# Minibinder variants against sporulation initiation phosphotransferase F

The target was bacterial sporulation initiation phosphotransferase F.

Target sequence: MKRILVVEDDNSLSVLLRLIMKVQQEDWDVSSAATGVEALSQVEKFHPDLILLDIMMPEMDGLEVARRLHGDERYKDQKIVILSALNDAETQRKAKEAGVLEYWTKPISPDELREGMLRVLGPEEGDLL

Starting binder sequence: DSDDESADEFIEALLEALEEPGGDAEAIEAAMKYVEKNVPDEERKERILERLREMQREIDARQ

In silico complex, binder last:
């Protein structure tokens, strides 16, 4: 069973992503957070295998969430993927510097979502080499 | 381009998922809000919204 945390301030999209992910893979346990602060709390409580993280959030944006987690020894290896409407090169560069695994743009097709999720969650890191 | 195809495929997956579990009023309401915001073609939007309204009526009837 894989634990996935969806960090998205649009409640409608958050509900729908959780629904689609559960249909795509029934052994995915999906939880959500609507703010960066809530996301940091949920990491400690839920222990996600992957965080699917929007950037555009009030007060604490997703890049700051990623920097805080990867700056903490407890979570330096936390798998984070960005899913955002932002697509500019500067934002993608900042995400790479924050250590995110991949950068996905909205909108995302169900096939792209499933394939991306399986790619980042599937084999152990050693198996990818 | 590929963004339009991705949005269309996402919406079709939503519709399939909503039909299977025997209804979740919260999910149907979320889908209607998403479709109103993210489907630019008015004719397609109305077809999808009508299908979602039918699902909502079916849930209401089962109660």
């Amino acid at each position: 069973m894989k634990r996935i945390l969806v960090v998205e301030d649009d409640n409608s999209l958050s509900v729908l992503l959780r629904l689609i992910m559960k249909v795509q893979q029934e052994d995915w346990d999906v939880s959500s957070a609507a703010t960066g602060v809530e996301a940091l709390s949920q990491v400690e409580k839920f222990h996600p295998d992957l965080i699917l993280l929007d950037i555009m959030m009030p007060e604490m944006d997703g890049l700051e969430v990623a920097r805080r987690l990867h700056g903490d020894e407890r979570y330096k290896d936390q798998k984070i993927v960005i899913l955002s409407a932002l697509n500019d090169a500067e934002t993608q560069r900042k995400a790479k510097e924050a250590g995110v695994l991949e950068y996905w743009t909205k909108p995302i097709s169900p096939d792209e979502l499933r394939e991306g999720m399986l790619r980042v969650l599937g084999p152990e890191e050693g198996d990818l080499l | 381009d590929s963004d339009d195809e991705s949005a269309d495929e996402f919406i079709e997956a939503l519709l399939e998922a909503l039909e299977e579990p025997g209804g979740d009023a919260e999910a149907i309401e979320a889908a209607m809000k998403y479709v109103e915001k993210n489907v630019p073609d008015e004719e397609r939007k109305e077809r999808i919204l009508e299908r979602l309204r039918e699902m909502q009526r079916e849930i209401d009837a089962r109660q």

All structures and binding outcomes described here were computed, and none was measured experimentally.

## D8L

D8L was predicted to strengthen binding and became the reference. Neither aspartate nor leucine at this position in the binder's first helix made a stable contact with the target. Elsewhere, binder Lys33 gained contact with target Ser12, while binder Phe10 lost target Leu13. These changes did not explain the gain, although leucine's greater helix propensity may have helped.

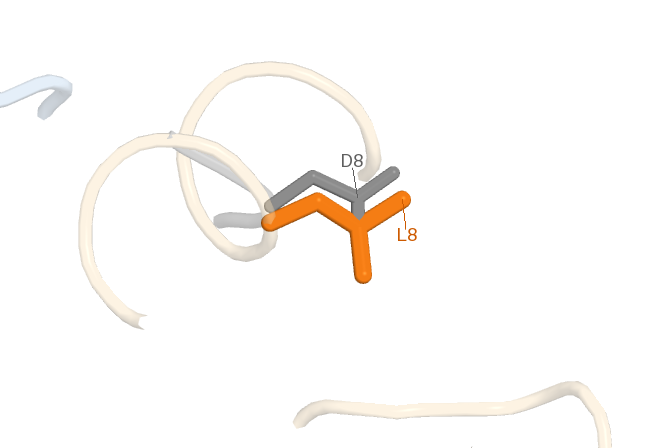
D8L, with no target residue near enough to draw; in the close-ups, old side chains are gray, new ones orange and target residues blue. Each close-up shows one of several predicted models, with close polar atoms joined by dashes; some don't hold up in repeat predictions, and the text doesn't count them.

## D3A

Predicted affinity increased with D3A, which was carried forward. Both side chains at this first-helix position lay against target Pro107. Alanine may have suited the nonpolar proline ring better because it preserved the contact without placing a charge beside it.

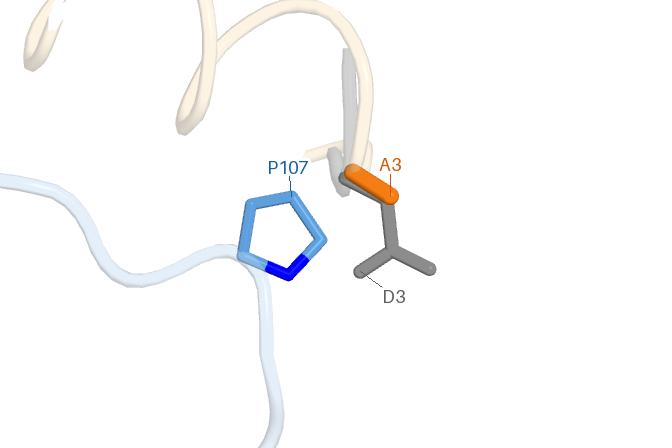
D3A beside target Pro107.

## A27Q

A27Q was favored by the calculation and joined the reference. In the binder's second helix, Ala27 had only grazed target Val15, Leu16 and Leu19, whereas Gln27 packed against Val15 and Leu19. The longer side chain probably covered this hydrophobic surface with its methylene groups.

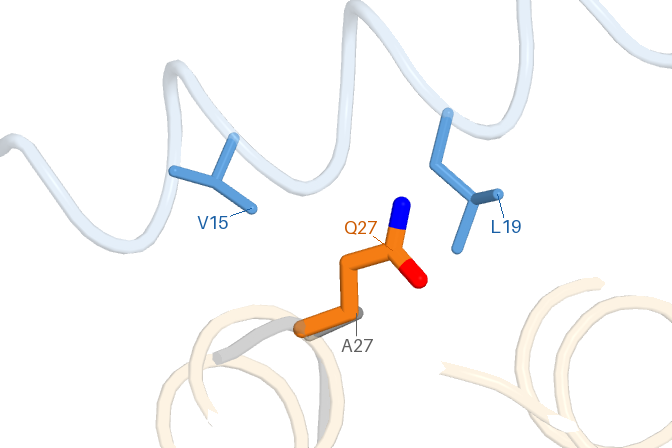
A27Q with target Val15 and Leu19.

## F10W/L18M/A31G/K33R

F10W/L18M/A31G/K33R was predicted to weaken binding greatly and was discarded. The variant could not be placed reliably on the target. In the reference, binder Phe10 had contacted target Leu16, Leu17, Ile20 and Pro110, and binder Leu18, Ala31 and Lys33 had met target Leu19, Leu16 (marginally) and Ser12, respectively. Tryptophan may have been too bulky, or glycine may have loosened the second helix, but the effects were not separable.

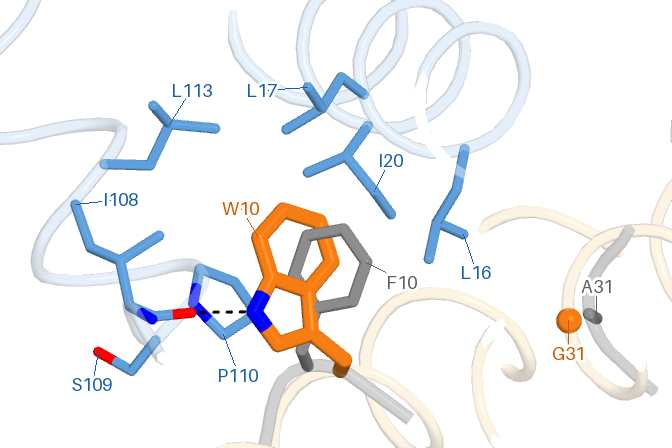
F10W and A31G near target Leu16, Leu17, Ile20 and Pro110.

## F10K/L14V/E26L/Q27I

With F10K/L14V/E26L/Q27I, predicted binding was much weaker, and the reference stood. No dependable binding geometry emerged. Binder Leu14 had rested on target Leu16 and Ile20, and binder Glu26 and Gln27 had both covered target Val15. Putting a charged lysine into the hydrophobic site of binder Phe10 was a plausible cause, though it was not isolated.

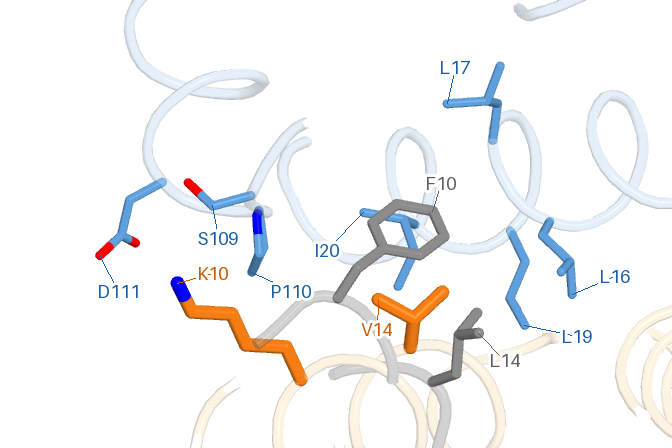
F10K and L14V, overlaid on the reference pose, near target Leu16, Leu17, Ile20 and Pro110.

## P21V

P21V was inferior by the score and was not kept. Pro21, in the loop after the binder's first helix, had no lasting target contact, and valine only brushed target Leu19 and Val23. Losing proline's restraint on the loop may have cost more than this marginal contact returned.

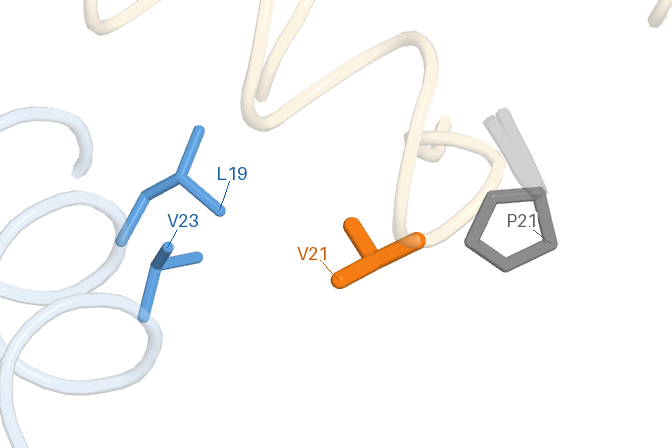
P21V with target Leu19 and Val23.

## A13Q/L14A/L18V/A31M

Predicted affinity decreased sharply with A13Q/L14A/L18V/A31M, leaving the reference unchanged. Binder Gln13 kept target Pro110 and added Ile20, binder Met31 settled against target Leu16, and binder Phe10 regained target Leu13. The smaller binder Ala14 and Val18 retained their partners. However, binder Ser6, Glu26 and Ala30 lost target Ile108, Val15 and Leu16, respectively. Shrinking two leucines while enlarging two alanines may have disturbed how the helices sat on the target.

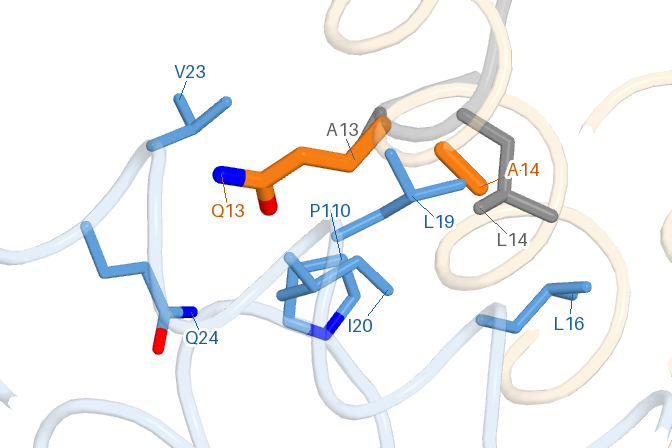
L14A and A13Q near target Leu16, Ile20 and Pro110.

## F10T/A13R/E26Y/Q27M

The calculation strongly disfavored F10T/A13R/E26Y/Q27M, and it was dropped. Its position on the target was uncertain, so no new contacts could be assigned. Threonine may have underfilled the site of binder Phe10, and arginine may have crowded target Pro110, where binder Ala13 had sat. The two second-helix mutations beside target Val15 could also have contributed.

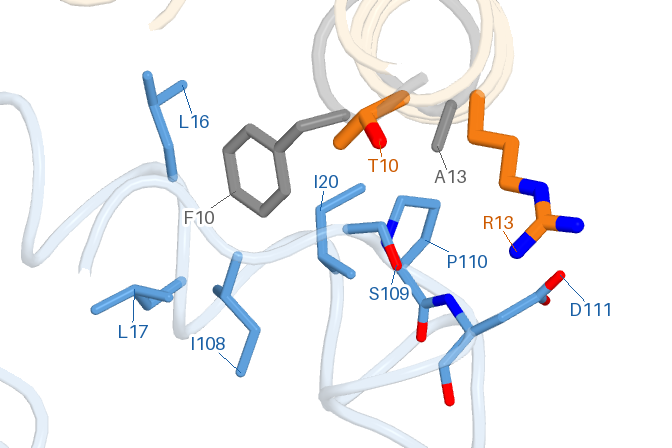
F10T and A13R, superposed on the reference pose, near target Leu16, Leu17, Ile20 and Pro110.

## S6K/A7V/E9A/L14V

Predicted binding was stronger with S6K/A7V/E9A/L14V, which became the reference. All four mutations lay in the first helix. Binder Lys6 kept target Pro107 and Ser109, gave up Ile108 and formed a salt bridge with target Glu112. Binder Val7 stayed on target Pro107, and binder Ala9 kept target Pro110 but not Ser109. Binder Val14 still met target Leu16 and Ile20. Elsewhere, binder Phe10 recovered target Leu13, and binder Gln27 lost target Leu19.

Adding a positive charge and removing a negative one near target Glu112 offered a reasonable explanation, although no mutation was tested alone. The result also suggested that L14V had not by itself caused the large loss with F10K/L14V/E26L/Q27I.

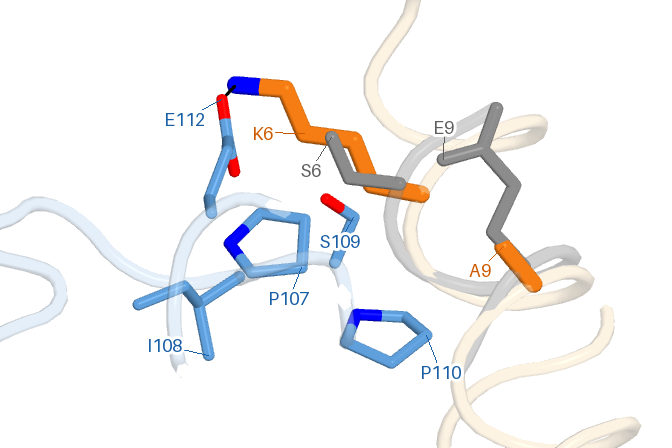
S6K and E9A with target Pro107, Ile108, Ser109, Pro110 and Glu112.

## V14I/L18F/E26I/A30E

V14I/L18F/E26I/A30E was far inferior by the score and was set aside. The model found no trustworthy arrangement of the complex, even with binder Phe10 intact. Binder Ala30 had fitted against target Ser12, Val15 and Leu16, where a larger, charged glutamate may have been hard to accommodate. The other mutations altered side chains facing target Leu16, Ile20, Leu19 and Val15 and could have shared responsibility.

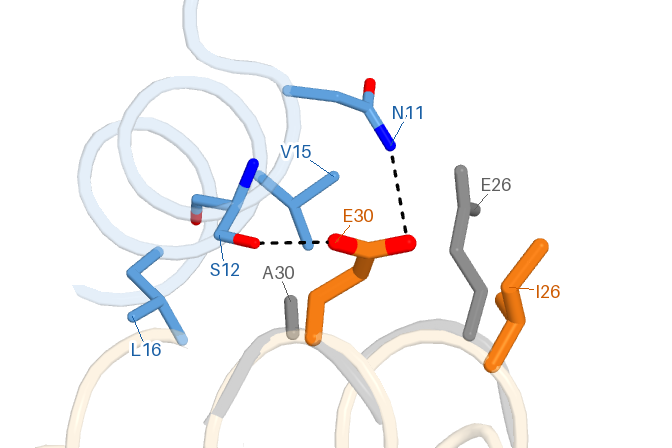
A30E and E26I near target Asn11, Ser12, Val15 and Leu16.

## A9Q/F10R/A17F/E26Q

A9Q/F10R/A17F/E26Q produced a large decrease in predicted affinity and was not adopted. The binding mode was unresolved. Arginine replaced the binder ring that had contacted target Leu13, Leu16, Leu17 and Ile20, probably a poor setting for a charge. Added bulk at binder positions 9 and 17, facing target Pro110 and Leu19, or the change beside target Val15 may also have mattered.

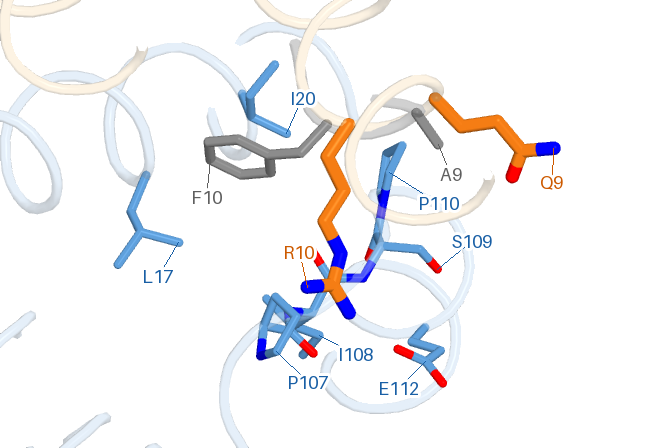
F10R and A9Q, laid onto the reference pose, near target Leu17, Ile20, Pro110 and Glu112.

## F10V

F10V was predicted to weaken binding, so phenylalanine was retained. Binder Val10 lost target Leu13, Leu16, Leu17 and Ile20 and met only Pro110, while binder Lys33 picked up target Ser12. This single mutation suggested that hydrophobicity alone was insufficient: the side chain also needed the size and shape to reach into the leucine-rich patch.

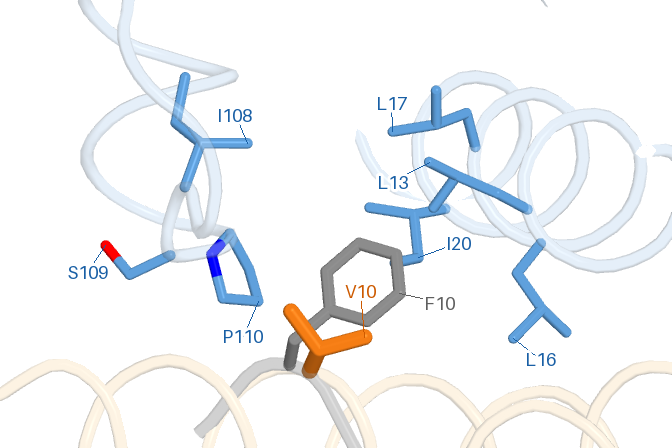
F10V with target Leu13, Leu16, Leu17, Ile20 and Pro110.

## E20Q

E20Q left predicted binding essentially unchanged and was not carried forward. Neither side chain at this binder loop position engaged the target consistently, so its charge appeared to matter little.

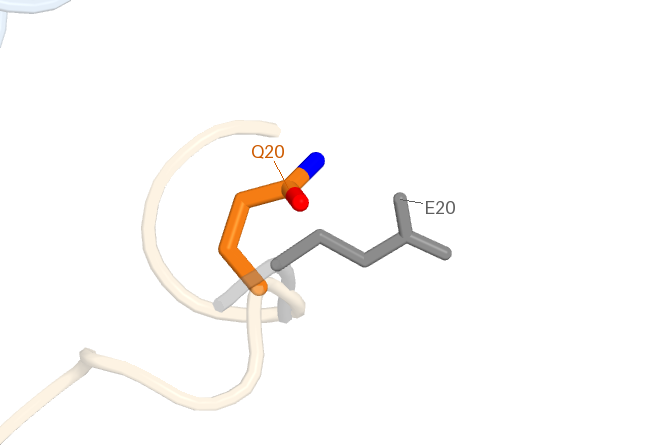
E20Q, with no target residue close enough to be shown.

## K6R/F10L/A17V/K37S

Predicted binding was far weaker with K6R/F10L/A17V/K37S, and the reference was kept. The binder shifted on the target, and both salt bridges disappeared: binder Lys6 with target Glu112, and second-helix Lys37 with target Asp10. Binder Arg6, Val17 and Ser37 had no persistent partners, and binder Leu10 only skimmed target Pro110. Binder Ala9 and Ala30 also lost target Pro110 and Leu16, respectively. Altering the hydrophobic anchor and both charge pairs together probably left too little to hold the original orientation.

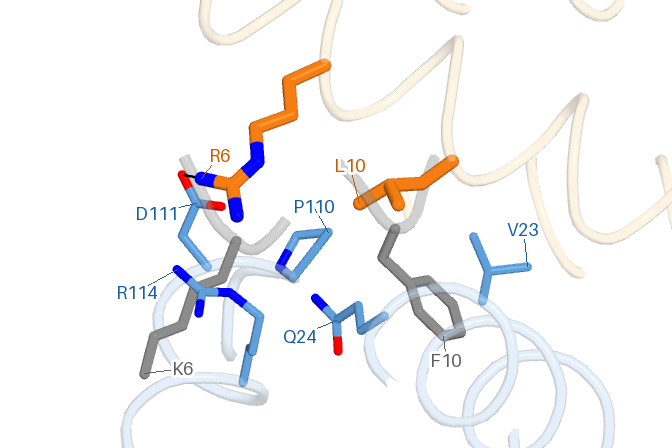
F10L and K6R near target Pro110, Asp111 and Arg114, with the previous binder laid onto the new pose.

## V7E

V7E was about equal to the reference by the score and was not adopted. Glutamate, like valine, lay against target Pro107. This binder position apparently tolerated a charge, perhaps because the carboxylate could point toward solvent.

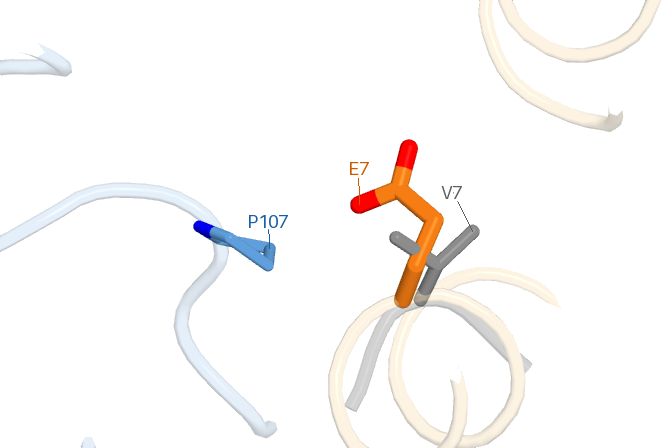
V7E beside target Pro107.

## Y34F

Predicted affinity was much the same with Y34F, and tyrosine was kept. Both rings, in the binder's second helix, packed against target Leu13 and Leu16, suggesting that the hydroxyl contributed little.

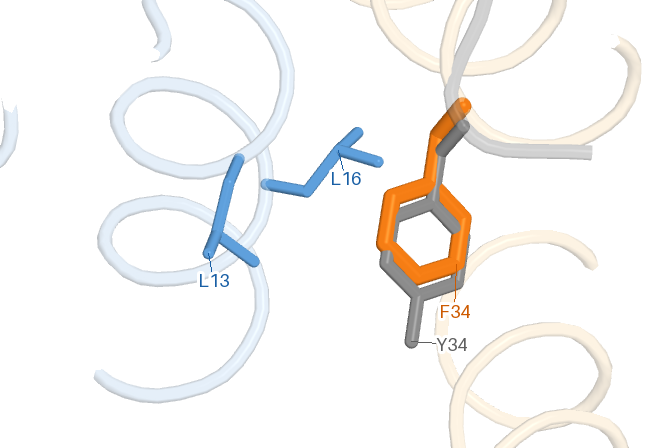
Y34F with target Leu13 and Leu16.

## Final design and target preferences

The best design carried D3A/S6K/A7V/D8L/E9A/L14V/A27Q. Its predicted binding was far stronger than that of the starting binder, and its interface was modelled with confidence.

Final binder sequence: DSADEKVLAFIEAVLEALEEPGGDAEQIEAAMKYVEKNVPDEERKERILERLREMQREIDARQ

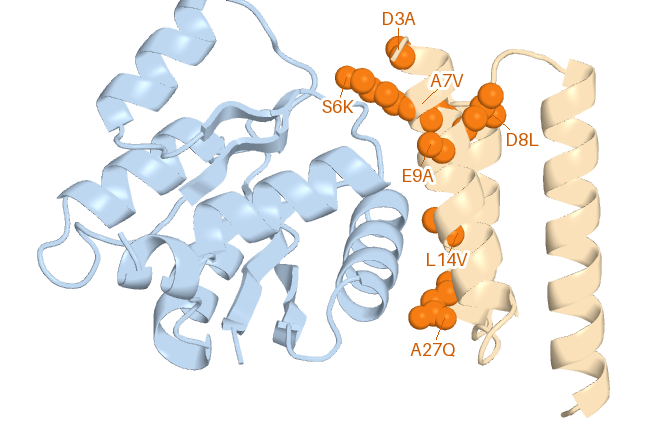
The final complex, with the target in pale blue, the binder in pale orange and side chains that differ from the start as orange spheres.

The predictions favored hydrophobic coverage of the target helix bearing Leu13, Leu16, Leu17, Leu19 and Ile20. Binder Phe10 was the clearest requirement, since every variant replacing it was disfavored, although only valine was tested alone. Around it, the best design placed aliphatic Val14 and Leu18 on the same target helix, with an aromatic ring at binder position 34, where tyrosine and phenylalanine served similarly. Small alanines at binder positions 13, 17 and 30 allowed a close approach, and they were enlarged only in unfavorable combinations.

At the edges, the calculations favored alanine over aspartate at binder position 3, beside target Pro107, and were consistent with a benefit from binder Lys6 and Lys37 pairing with target Glu112 and Asp10. Leu8 and Gln27 in the binder were each favored when introduced, though neither was among the final contacts. Binder positions 7 and 20 tolerated a change in charge. The predictions argued against shrinking Phe10 or replacing the loop's Pro21 with valine and, less directly, against putting charge or extra bulk where the binder met the hydrophobic patch most closely.